Editing an antibody Fv against a bacterial DUF2188 domain-containing protein

A glycine sits in an exposed loop of this bacterial DUF2188 domain-containing protein, and having no side chain, it lets an antibody come right up to the backbone. Nearby strands offer histidines and aliphatic side chains, edged by charged loops. Every structure and outcome here is computed, and none of the effects on binding has been tested by experiment.

Target: MTSPKAHIVQREDGEWVSIIEGNQRASVKVKTQREAYIIQRERFNKASGGEILIHGRDGKIREKNTISPMKDKYPPKG

Starting Fv: VH: EVQLQQSGAEVVRSGASVKLSCTASGFTLNGYAVHWVKQRPEKGLEWIGWIFQEGSTTYVPKFQGKATMTADTSSNTAYLQLSSLTSEDTAVYYCNAKDLQSPNERQYWGQGTLVTVSA VL: DIVMTQSQKFMSTSVGDRVSITCKASQNINNYLAWYQQKPGQSPKLMIYSASTRYTGVPDRFTGSGSGTDFTLTISNMQSEDLADYFCQQYHSTPLTFGAGTKLELK

Modelled complex:
């Protein structure tokens, strides 16, 4: 089993979304990249952690951030 | 002019493997997730999973180990490999590219590839 | 997995009729429902997404309605080119799942 992944993408209408990998729908829809990132990071912190993949305007993945779960206060080693 | 072109029909022996291709023309797959869908007349449409770019994949559990999705962004092509083929794998396989940047669900479907598994 | 049920496998209709195709989800999917049309030998074609939003190029005679678990695709003023299989599909949660389809046939 792989850890959950979320894609942070700017839509053509200028809004920023977070899309959980494999899903078609946006799970977060906000006005800025930073807002989308922070909301998704908080959700992963409160759950099992995961990876956030940030897209450039050309659609390519430009950044990948591993998020540790915050709930148990024992982040993954590394 | 915009299309997803899938590779031609395959007749393959039980136990073998096959690799299907799905190539975009008139647009680039950069911001598209490519979904793979299996269709049999009596079983309807089954979602296999999705791939984004060359390595971001999600599979339905029943297709883990059966299906392997890859992609080559430089050739604008996604691939589906099916292994250890049985008669249950005889189906039409579609690729479906969905634009992650579209607020309006922009998507394209390939024409489908028939895979026939012979005993 | 979320099961999508289309209780009518076949529906007889005539050109000019109003036809309603139903789809029921096994759990709440809000409005994350799509309708696809498929003709023999062709790939699926997206008609409606977000339960009620027509995809680009889809005629006004196609109307999607419903939310939660009960959804309907309505075709007003049926045309001969509308004879096809119609599938609902949920995209609320993975795995993405489809209904078994409803085939429209001429009377």
């Amino acid at each position: 089993m792989t850890s959950p992944k979320a894609h942070i993408v700017q839509r053509e209408d200028g809004e920023w979304v977070s899309i959980i990998e494999g899903n078609q729908r946006a799970s977060v829809k906000v006005k800025t990249q930073r807002e989308a990132y922070i909301i998704q990071r908080e959700r992963f912190n409160k759950a099992s952690g995961g990876e956030i993949l940030i897209h450039g305007r050309d659609g390519k993945i430009r950044e990948k951030n591993t998020i540790s779960p915050m709930k148990d206060k024992y982040p993954p080693k590394g | 002019e915009v299309q997803l072109q899938q590779s031609g029909a395959e007749v393959v022996r039980s136990g073998a493997s096959v690799k299907l291709s799905c190539t975009a023309s008139g647009f680039t797959l950069n911001g598209y997730a490519v979904h793979w869908v299996k269709q049999r007349p009596e079983k309807g449409l089954e979602w296999i999973g999705w791939i984004f770019q060359e390595g971001s994949t999600t599979y339905v559990p029943k297709f883990q180990g059966k299906a392997t999705m890859t992609a080559d962004t430089s050739s604008n092509t996604a691939y589906l490999q099916l292994s250890s083929l049985t008669s249950e794998d005889t189906a039409v396989y579609y690729c479906n590219a969905k634009d992650l940047q579209s607020p309006n669900e922009r998507q394209y479907w390939g024409q489908g590839t028939l895979v026939t598994v012979s005993a | 997995d979320i099961v999508m049920t289309q209780s009518q496998k076949f529906m007889s209709t005539s050109v000019g009729d109003r036809v309603s195709i139903t789809c029921k989800a096994s759990q709440n999917i809000n409005n994350y429902l799509a309708w696809y049309q498929q003709k023999p030998g062709q790939s699926p074609k997206l008609m409606i997404y977000s339960a009620s939003t027509r995809y680009t190029g889809v005629p006004d005679r196609f109307t999607g309605s419903g939310s939660g678990t009960d959804f309907t695709l309505t075709i007003s003023n049926m045309q001969s080119e509308d004879l096809a299989d119609y599938f609902c599909q949920q995209y609320h949660s993975t795995p993405l799942t489809f209904g078994a389809g409803t085939k429209l046939e001429l009377k």

H: and L: mark the antibody's heavy and light chains, and unprefixed residues belong to the target. Numbering runs sequentially along each chain rather than by an antibody scheme. Each design is compared with the parent sequence, the best one so far.

Design 1. The edits are H: asparagine 30 to threonine in CDR-H1 and H: glutamate 54 to aspartate in CDR-H2. H:Asn30 rests against Lys60, while H:Glu54 makes no lasting contact. The design ranks worse. H:Thr30 meets Gly59 and Lys60, and H:Asp54 touches Ile61 and forms a salt bridge with Lys64. However, the hydrogen bonds from H:Gln53 to Gly59 and H:Lys98 to Gln24 disappear, which may outweigh these gains.

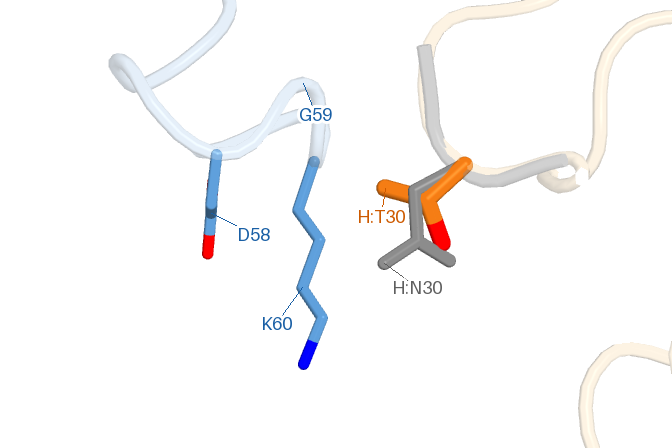
H: asparagine 30 to threonine beside Asp58, Gly59 and Lys60, with the old side chain gray, the new one orange and target residues blue. In every panel, a dashed line is a polar contact in that particular model; some don't hold up in repeat predictions, and the text doesn't count them.

Design 2. Both edits fall in CDR-H2: H: glutamine 53 to tyrosine and H: threonine 57 to alanine. H:Gln53 hydrogen-bonds to the backbone of Gly59 and Ile61 and lies against Lys60 and Ile61, whereas H:Thr57 only grazes Glu21. The ranking is about level, so the parent sequence stays. Neither new residue holds onto the target, but H:Ser56 gains a hydrogen bond to Lys5, possibly compensating.

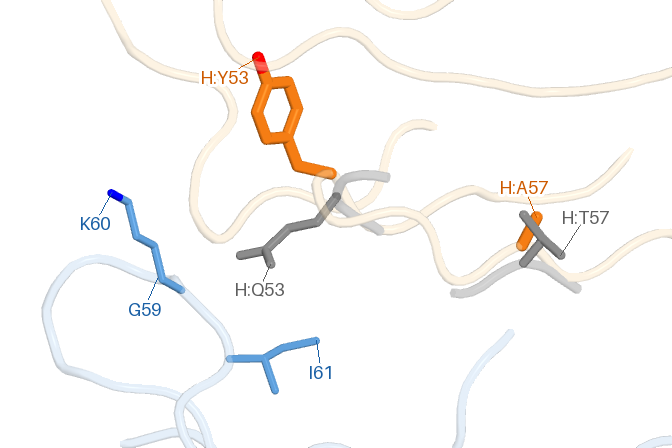
H: glutamine 53 to tyrosine and H: threonine 57 to alanine, with Gly59, Lys60 and Ile61.

Design 3. H: glutamine 53 to tyrosine now comes alone, replacing the amide that bonds to Gly59 and Ile61. This ranks worse. The ring touches only Lys60, and CDR-H3 loses hydrogen bonds to Arg11 and Gln24. A flexible amide probably fits this exposed backbone more easily than a rigid ring. The alanine in design 2 seems to offset the cost, though the contacts do not clearly show how.

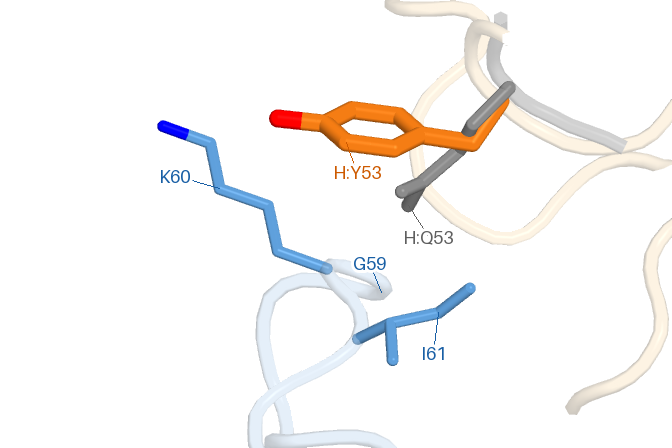
H: glutamine 53 to tyrosine near Gly59, Lys60 and Ile61.

Design 4. H: threonine 58 to valine alters a CDR-H2 residue lying against Gly22, the loop glycine. The design ranks better and becomes the parent sequence. H:Val58 contacts both Glu21 and Gly22, and a backbone hydrogen bond to Asn23 passes from L:His92 to L:Thr94. Valine has threonine's branched shape with a methyl in place of the hydroxyl, which likely suits a spot where that hydroxyl has no partner on the target.

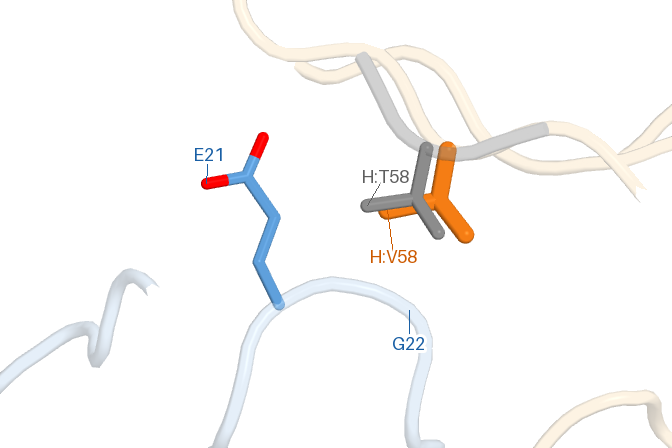
H: threonine 58 to valine against Glu21 and Gly22.

Design 5. L: threonine 94 to leucine changes a CDR-L3 residue that touches Gly22 and Asn23 and bonds to Asn23 through its backbone. It ranks far worse. The complex has no reliable predicted arrangement, so new contacts cannot be read. Leucine may be too long for such a close approach.

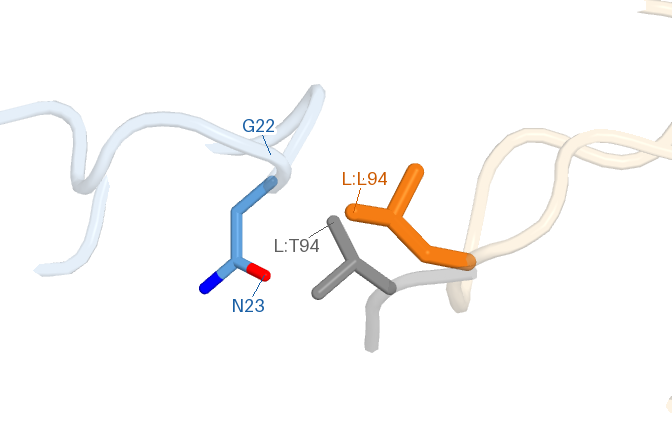
L: threonine 94 to leucine beside Gly22 and Asn23.

Design 6. H: phenylalanine 52 to tyrosine is paired with H: proline 103 to threonine. H:Phe52 in CDR-H2 sits on His7, His55 and Ile61, and H:Pro103 in CDR-H3 meets Arg11 and Asp13. Together they rank better, and both enter the parent sequence. Each new residue keeps those contacts, and H:Tyr52 adds hydrogen bonds to His55 and the Gly59 backbone. A hydroxyl finding partners at the edge of a ring's pocket is a plausible gain, but neither edit is tested alone.

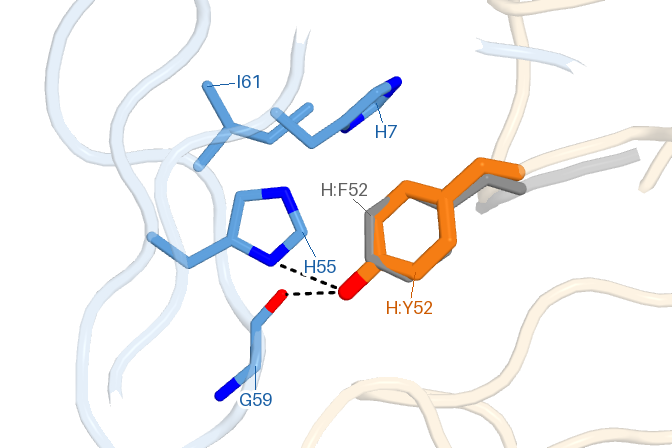
H: phenylalanine 52 to tyrosine among His7, His55, Gly59 and Ile61.

Design 7. CDR-H2 receives H: tryptophan 50 to tyrosine and H: glutamine 53 to histidine. H:Trp50 covers Glu21, Gly22 and Asn23, and H:Gln53 bonds to the Gly59 backbone. The result ranks far worse. H:Tyr50 bonds to His7 but no longer reaches Asn23, and H:His53 merely brushes Lys60 and Ile61. H:Trp47 also leaves Gly22, and H:Ser56 loses Glu21. The smaller ring may unsettle the fit around the glycine, though the lost amide could matter as much.

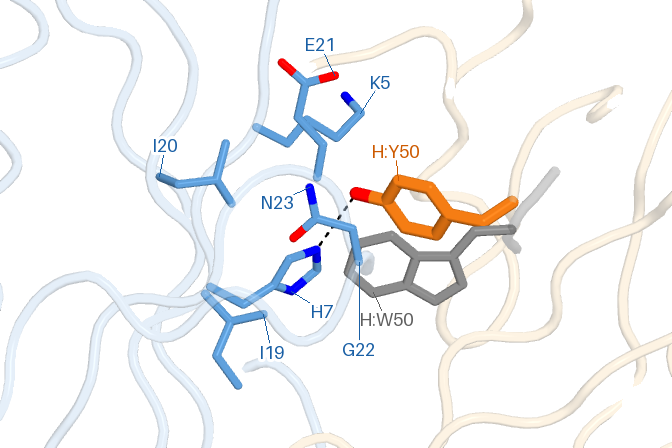
H: tryptophan 50 to tyrosine, with His7 and the stretch from Ile19 to Asn23.

Design 8. L: threonine 94 to serine removes a methyl from the residue touching Gly22 and Asn23. The ranking hardly moves, and threonine stays. L:Ser94 makes only faint contact with that pair, while H:Trp50 gains Ile19 and the H:Thr57 backbone bonds to Glu21. Taken with design 5, this suggests the position accepts shrinking more readily than growth.

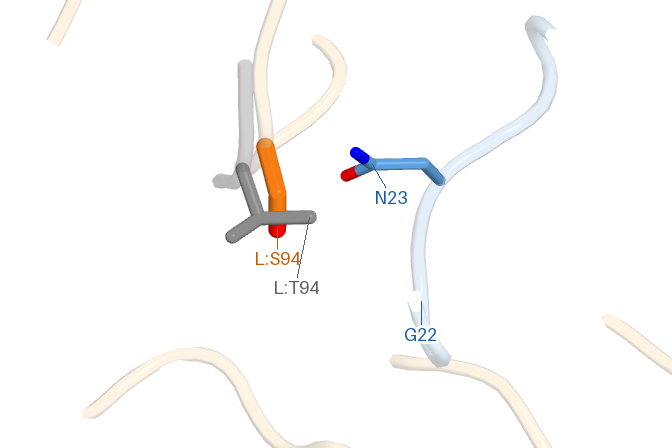
L: threonine 94 to serine next to Gly22 and Asn23.

Design 9. The edit is H: glutamine 101 to arginine in CDR-H3. H:Gln101 touches Val9, shares a backbone-to-backbone hydrogen bond with Glu12 and also bonds to the Arg57 backbone. The design ranks about the same and is not kept. H:Arg101 loses the Arg57 bond but preserves the rest, probably because main-chain bonding and packing by a long aliphatic stem are open to both residues.

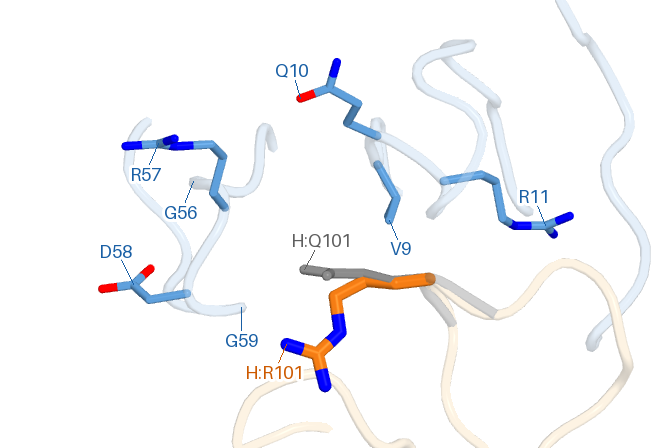
H: glutamine 101 to arginine near Val9, Arg11 and Arg57.

Design 10. H: tyrosine 52 to histidine accompanies H: serine 102 to histidine. H:Tyr52 fills the patch of His7, His55 and Ile61 and bonds to His55 and Gly59, while H:Ser102 in CDR-H3 skims Arg11 and Glu12. This pair ranks far worse. No dependable binding mode emerges. Histidine may be too short and polar at H:52, too bulky at H:102, or both.

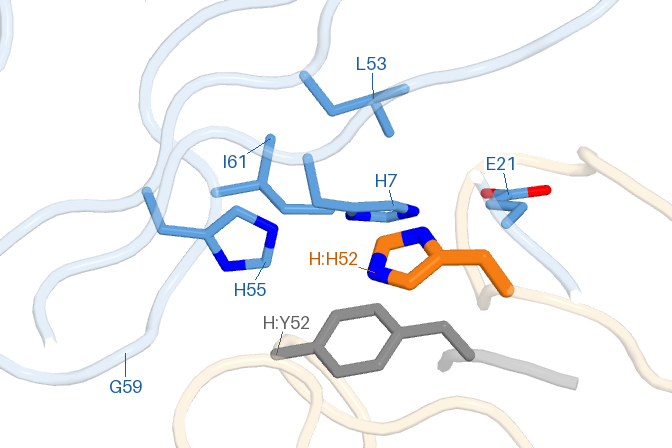
H: tyrosine 52 to histidine, with His7, His55, Gly59 and Ile61.

Design 11. H: leucine 100 to tyrosine replaces a CDR-H3 residue that rests on Ile19 and bonds to Arg11 through its backbone. The design ranks far worse. H:Tyr100 touches more of the target, spanning His7, Val9, Ile19 and His55, but the Arg11 bond is gone. The larger ring probably displaces the loop's backbone, so a wider footprint need not mean a closer fit.

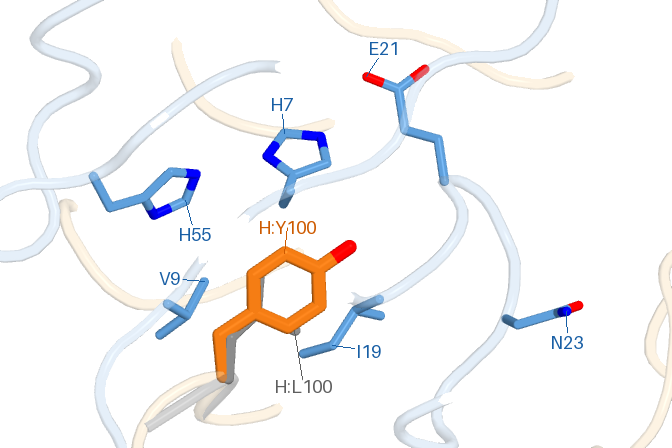
H: leucine 100 to tyrosine over His7, Val9, Ile19 and His55.

Design 12. H: serine 102 to phenylalanine changes the residue lightly touching Arg11 and Glu12. It ranks far worse than the parent sequence. H:Phe102 presses on Glu12, the salt bridge from H:Arg106 to Glu12 breaks, and H:Thr103 leaves Asp13. A large hydrophobic ring seems to crowd this acidic loop, a problem histidine may share in design 10.

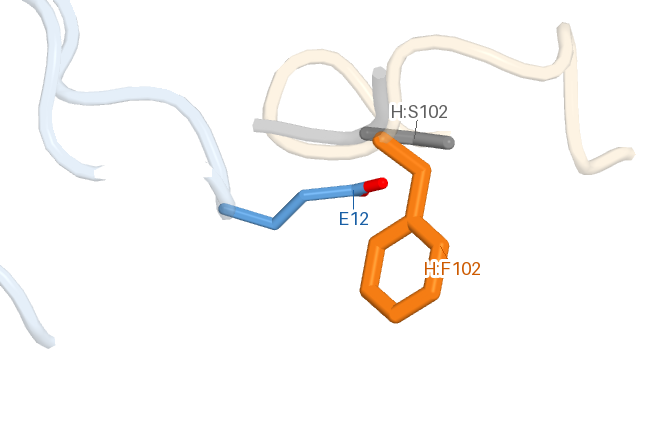
H: serine 102 to phenylalanine beside Glu12.

Design 13. H: threonine 57 to tyrosine comes with L: histidine 92 to tryptophan in CDR-L3. H:Thr57 has only slight contact with Glu21, and the L:His92 backbone bonds to Arg25. The combination ranks better, and both edits are carried forward. L:Trp92 keeps that bond and also lies against Arg25, the H:Tyr57 backbone bonds to Glu21, and H:Ser56 gains a bond to His7. Tryptophan's broad ring is a natural partner for arginine, but either edit could supply the improvement.

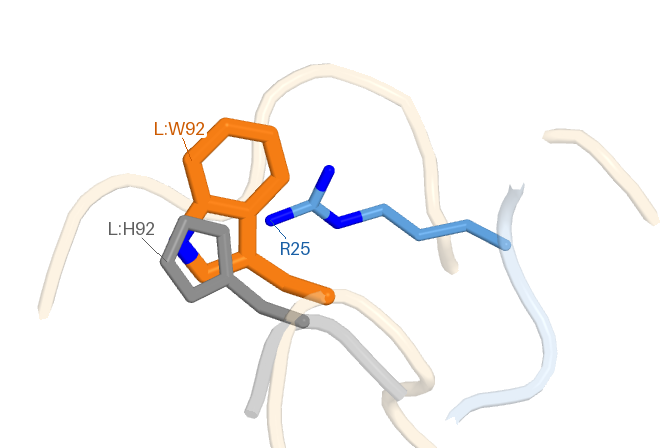
L: histidine 92 to tryptophan alongside Arg25.

Design 14. The edits are H: serine 56 to asparagine and H: serine 102 to glycine. H:Ser56 in CDR-H2 hydrogen-bonds to His7 and Glu21, and H:Ser102 sits at the fringe of Arg11 and Glu12. The design ranks far worse. Its placement on the target is uncertain. Asparagine may not fit where the short hydroxyl does, or glycine may loosen CDR-H3.

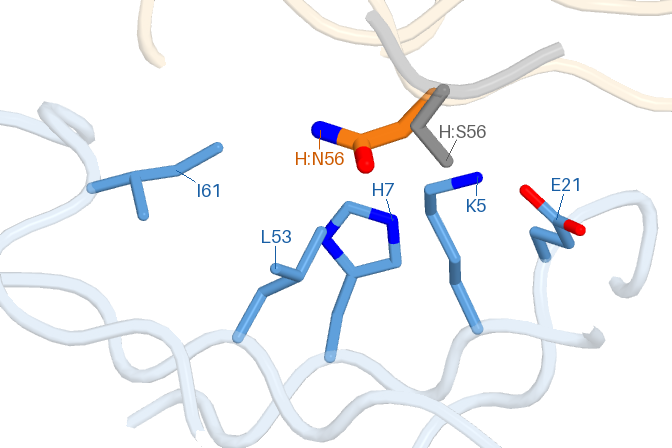
H: serine 56 to asparagine, overlaid on the parent's pose, with Lys5, His7, Glu21 and Ile61.

Design 15. H: asparagine 104 to aspartate edits a CDR-H3 residue with no persistent target contact. This ranks far worse. The complex cannot be modeled with confidence, and the contacts offer no explanation. One possibility is repulsion, since the new negative charge joins a loop where H:Asp99 already lies close to Glu12.

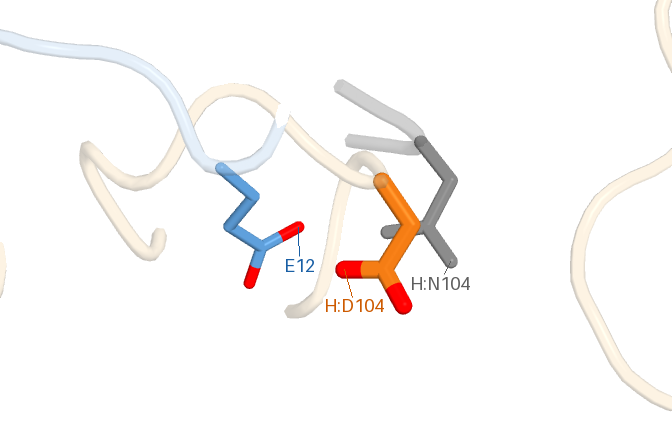
H: asparagine 104 to aspartate, overlaid on the parent's pose, with Glu12.

Design 16. H: arginine 106 to lysine changes the CDR-H3 residue that forms a salt bridge with Glu12. The ranking is essentially unchanged, and arginine remains. The shorter H:Lys106 makes no stable contact, but H:Thr103 gains a hydrogen bond to Glu12. The bridge itself appears dispensable here, perhaps because the positive charge remains and Glu12 finds another partner.

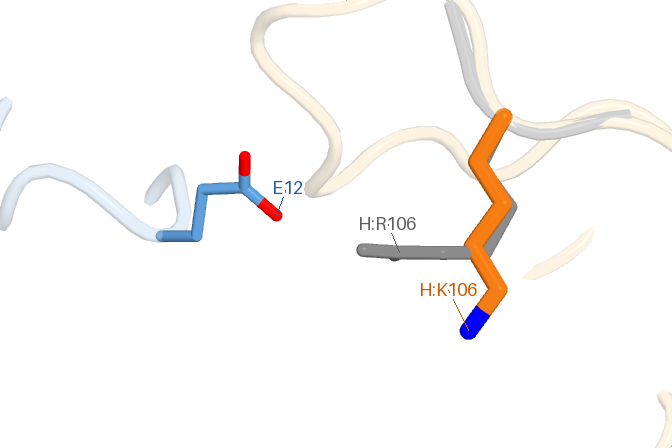
H: arginine 106 to lysine near Glu12.

Design 17. H: asparagine 30 to glutamine is combined with H: leucine 100 to asparagine. H:Asn30 touches Gly59, while H:Leu100 nestles against Val9 and Ile19 with its backbone bonded to Arg11. The design ranks far worse. No trustworthy pose is found. A polar amide on a hydrophobic patch is the likelier cause, although H:Gln30 cannot be excluded.

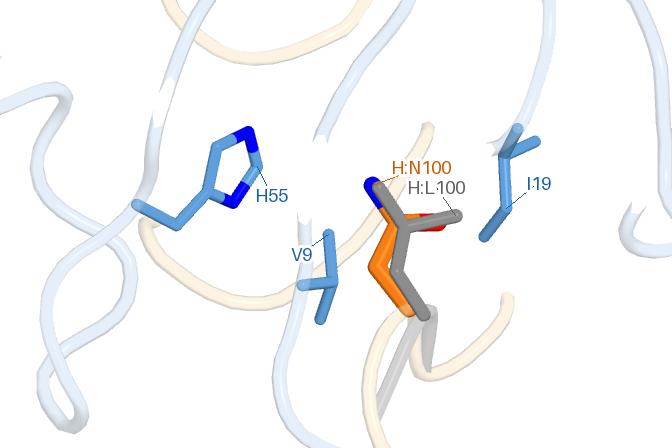
H: leucine 100 to asparagine, overlaid on the parent's pose, with Val9, Ile19 and His55.

Design 18. H: leucine 100 to proline joins L: tyrosine 32 to phenylalanine. H:Leu100 contacts Val9, Ile19 and the Arg11 residue it bonds to, and L:Tyr32 in CDR-L1 lies against Arg25. These edits rank far worse. The antibody's position is left unresolved. Proline has less reach, lacks a backbone NH and constrains the loop, any of which could hurt, though the missing tyrosine hydroxyl may contribute.

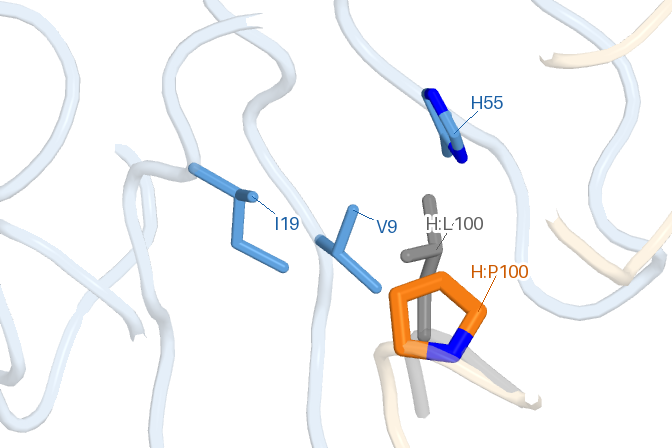
H: leucine 100 to proline, overlaid on the parent's pose, with Val9, Ile19 and His55.

The best sequence overall is design 13, which ranks far better than the start and has a confidently predicted interface. It carries H:Tyr52, H:Tyr57, H:Val58, H:Thr103 and L:Trp92.

Final Fv: VH: EVQLQQSGAEVVRSGASVKLSCTASGFTLNGYAVHWVKQRPEKGLEWIGWIYQEGSYVYVPKFQGKATMTADTSSNTAYLQLSSLTSEDTAVYYCNAKDLQSTNERQYWGQGTLVTVSA VL: DIVMTQSQKFMSTSVGDRVSITCKASQNINNYLAWYQQKPGQSPKLMIYSASTRYTGVPDRFTGSGSGTDFTLTISNMQSEDLADYFCQQYWSTPLTFGAGTKLELK

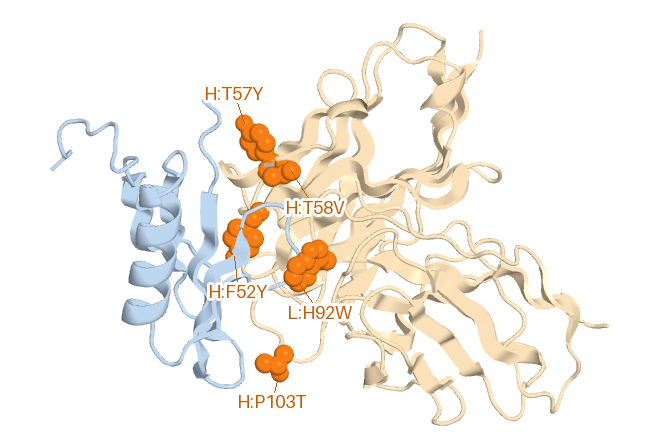
The whole final complex, with the target pale blue, the antibody pale orange and side chains that differ from the start as orange spheres.

Around Gly22, the predictions favor a close enclosure: the broad rings of H:Trp47 and H:Trp50, a compact nonpolar valine at H:58, and threonine or serine at L:94. Over His7, His55 and Ile61 they favor an aromatic ring at H:52, with tyrosine also reaching Gly59. Glutamine at H:53 and serine at H:56 supply the neighboring hydrogen bonds. Arg25 is met by L:Tyr32 and L:Trp92, although tryptophan at L:92 and tyrosine at H:52 each arrive with a second edit and cannot be credited separately.

In CDR-H3, the predictions favor leucine at H:100, a medium-sized aliphatic side chain that covers Val9 and Ile19 while its backbone bonds to Arg11. Beside Glu12 they favor serine at H:102 and a neutral H:104, and they tolerate arginine at H:101 or lysine at H:106. They count against extra bulk at L:94, H:100 and H:102, a ring at H:53, and added negative charge near Glu12, even where an edit creates new contacts.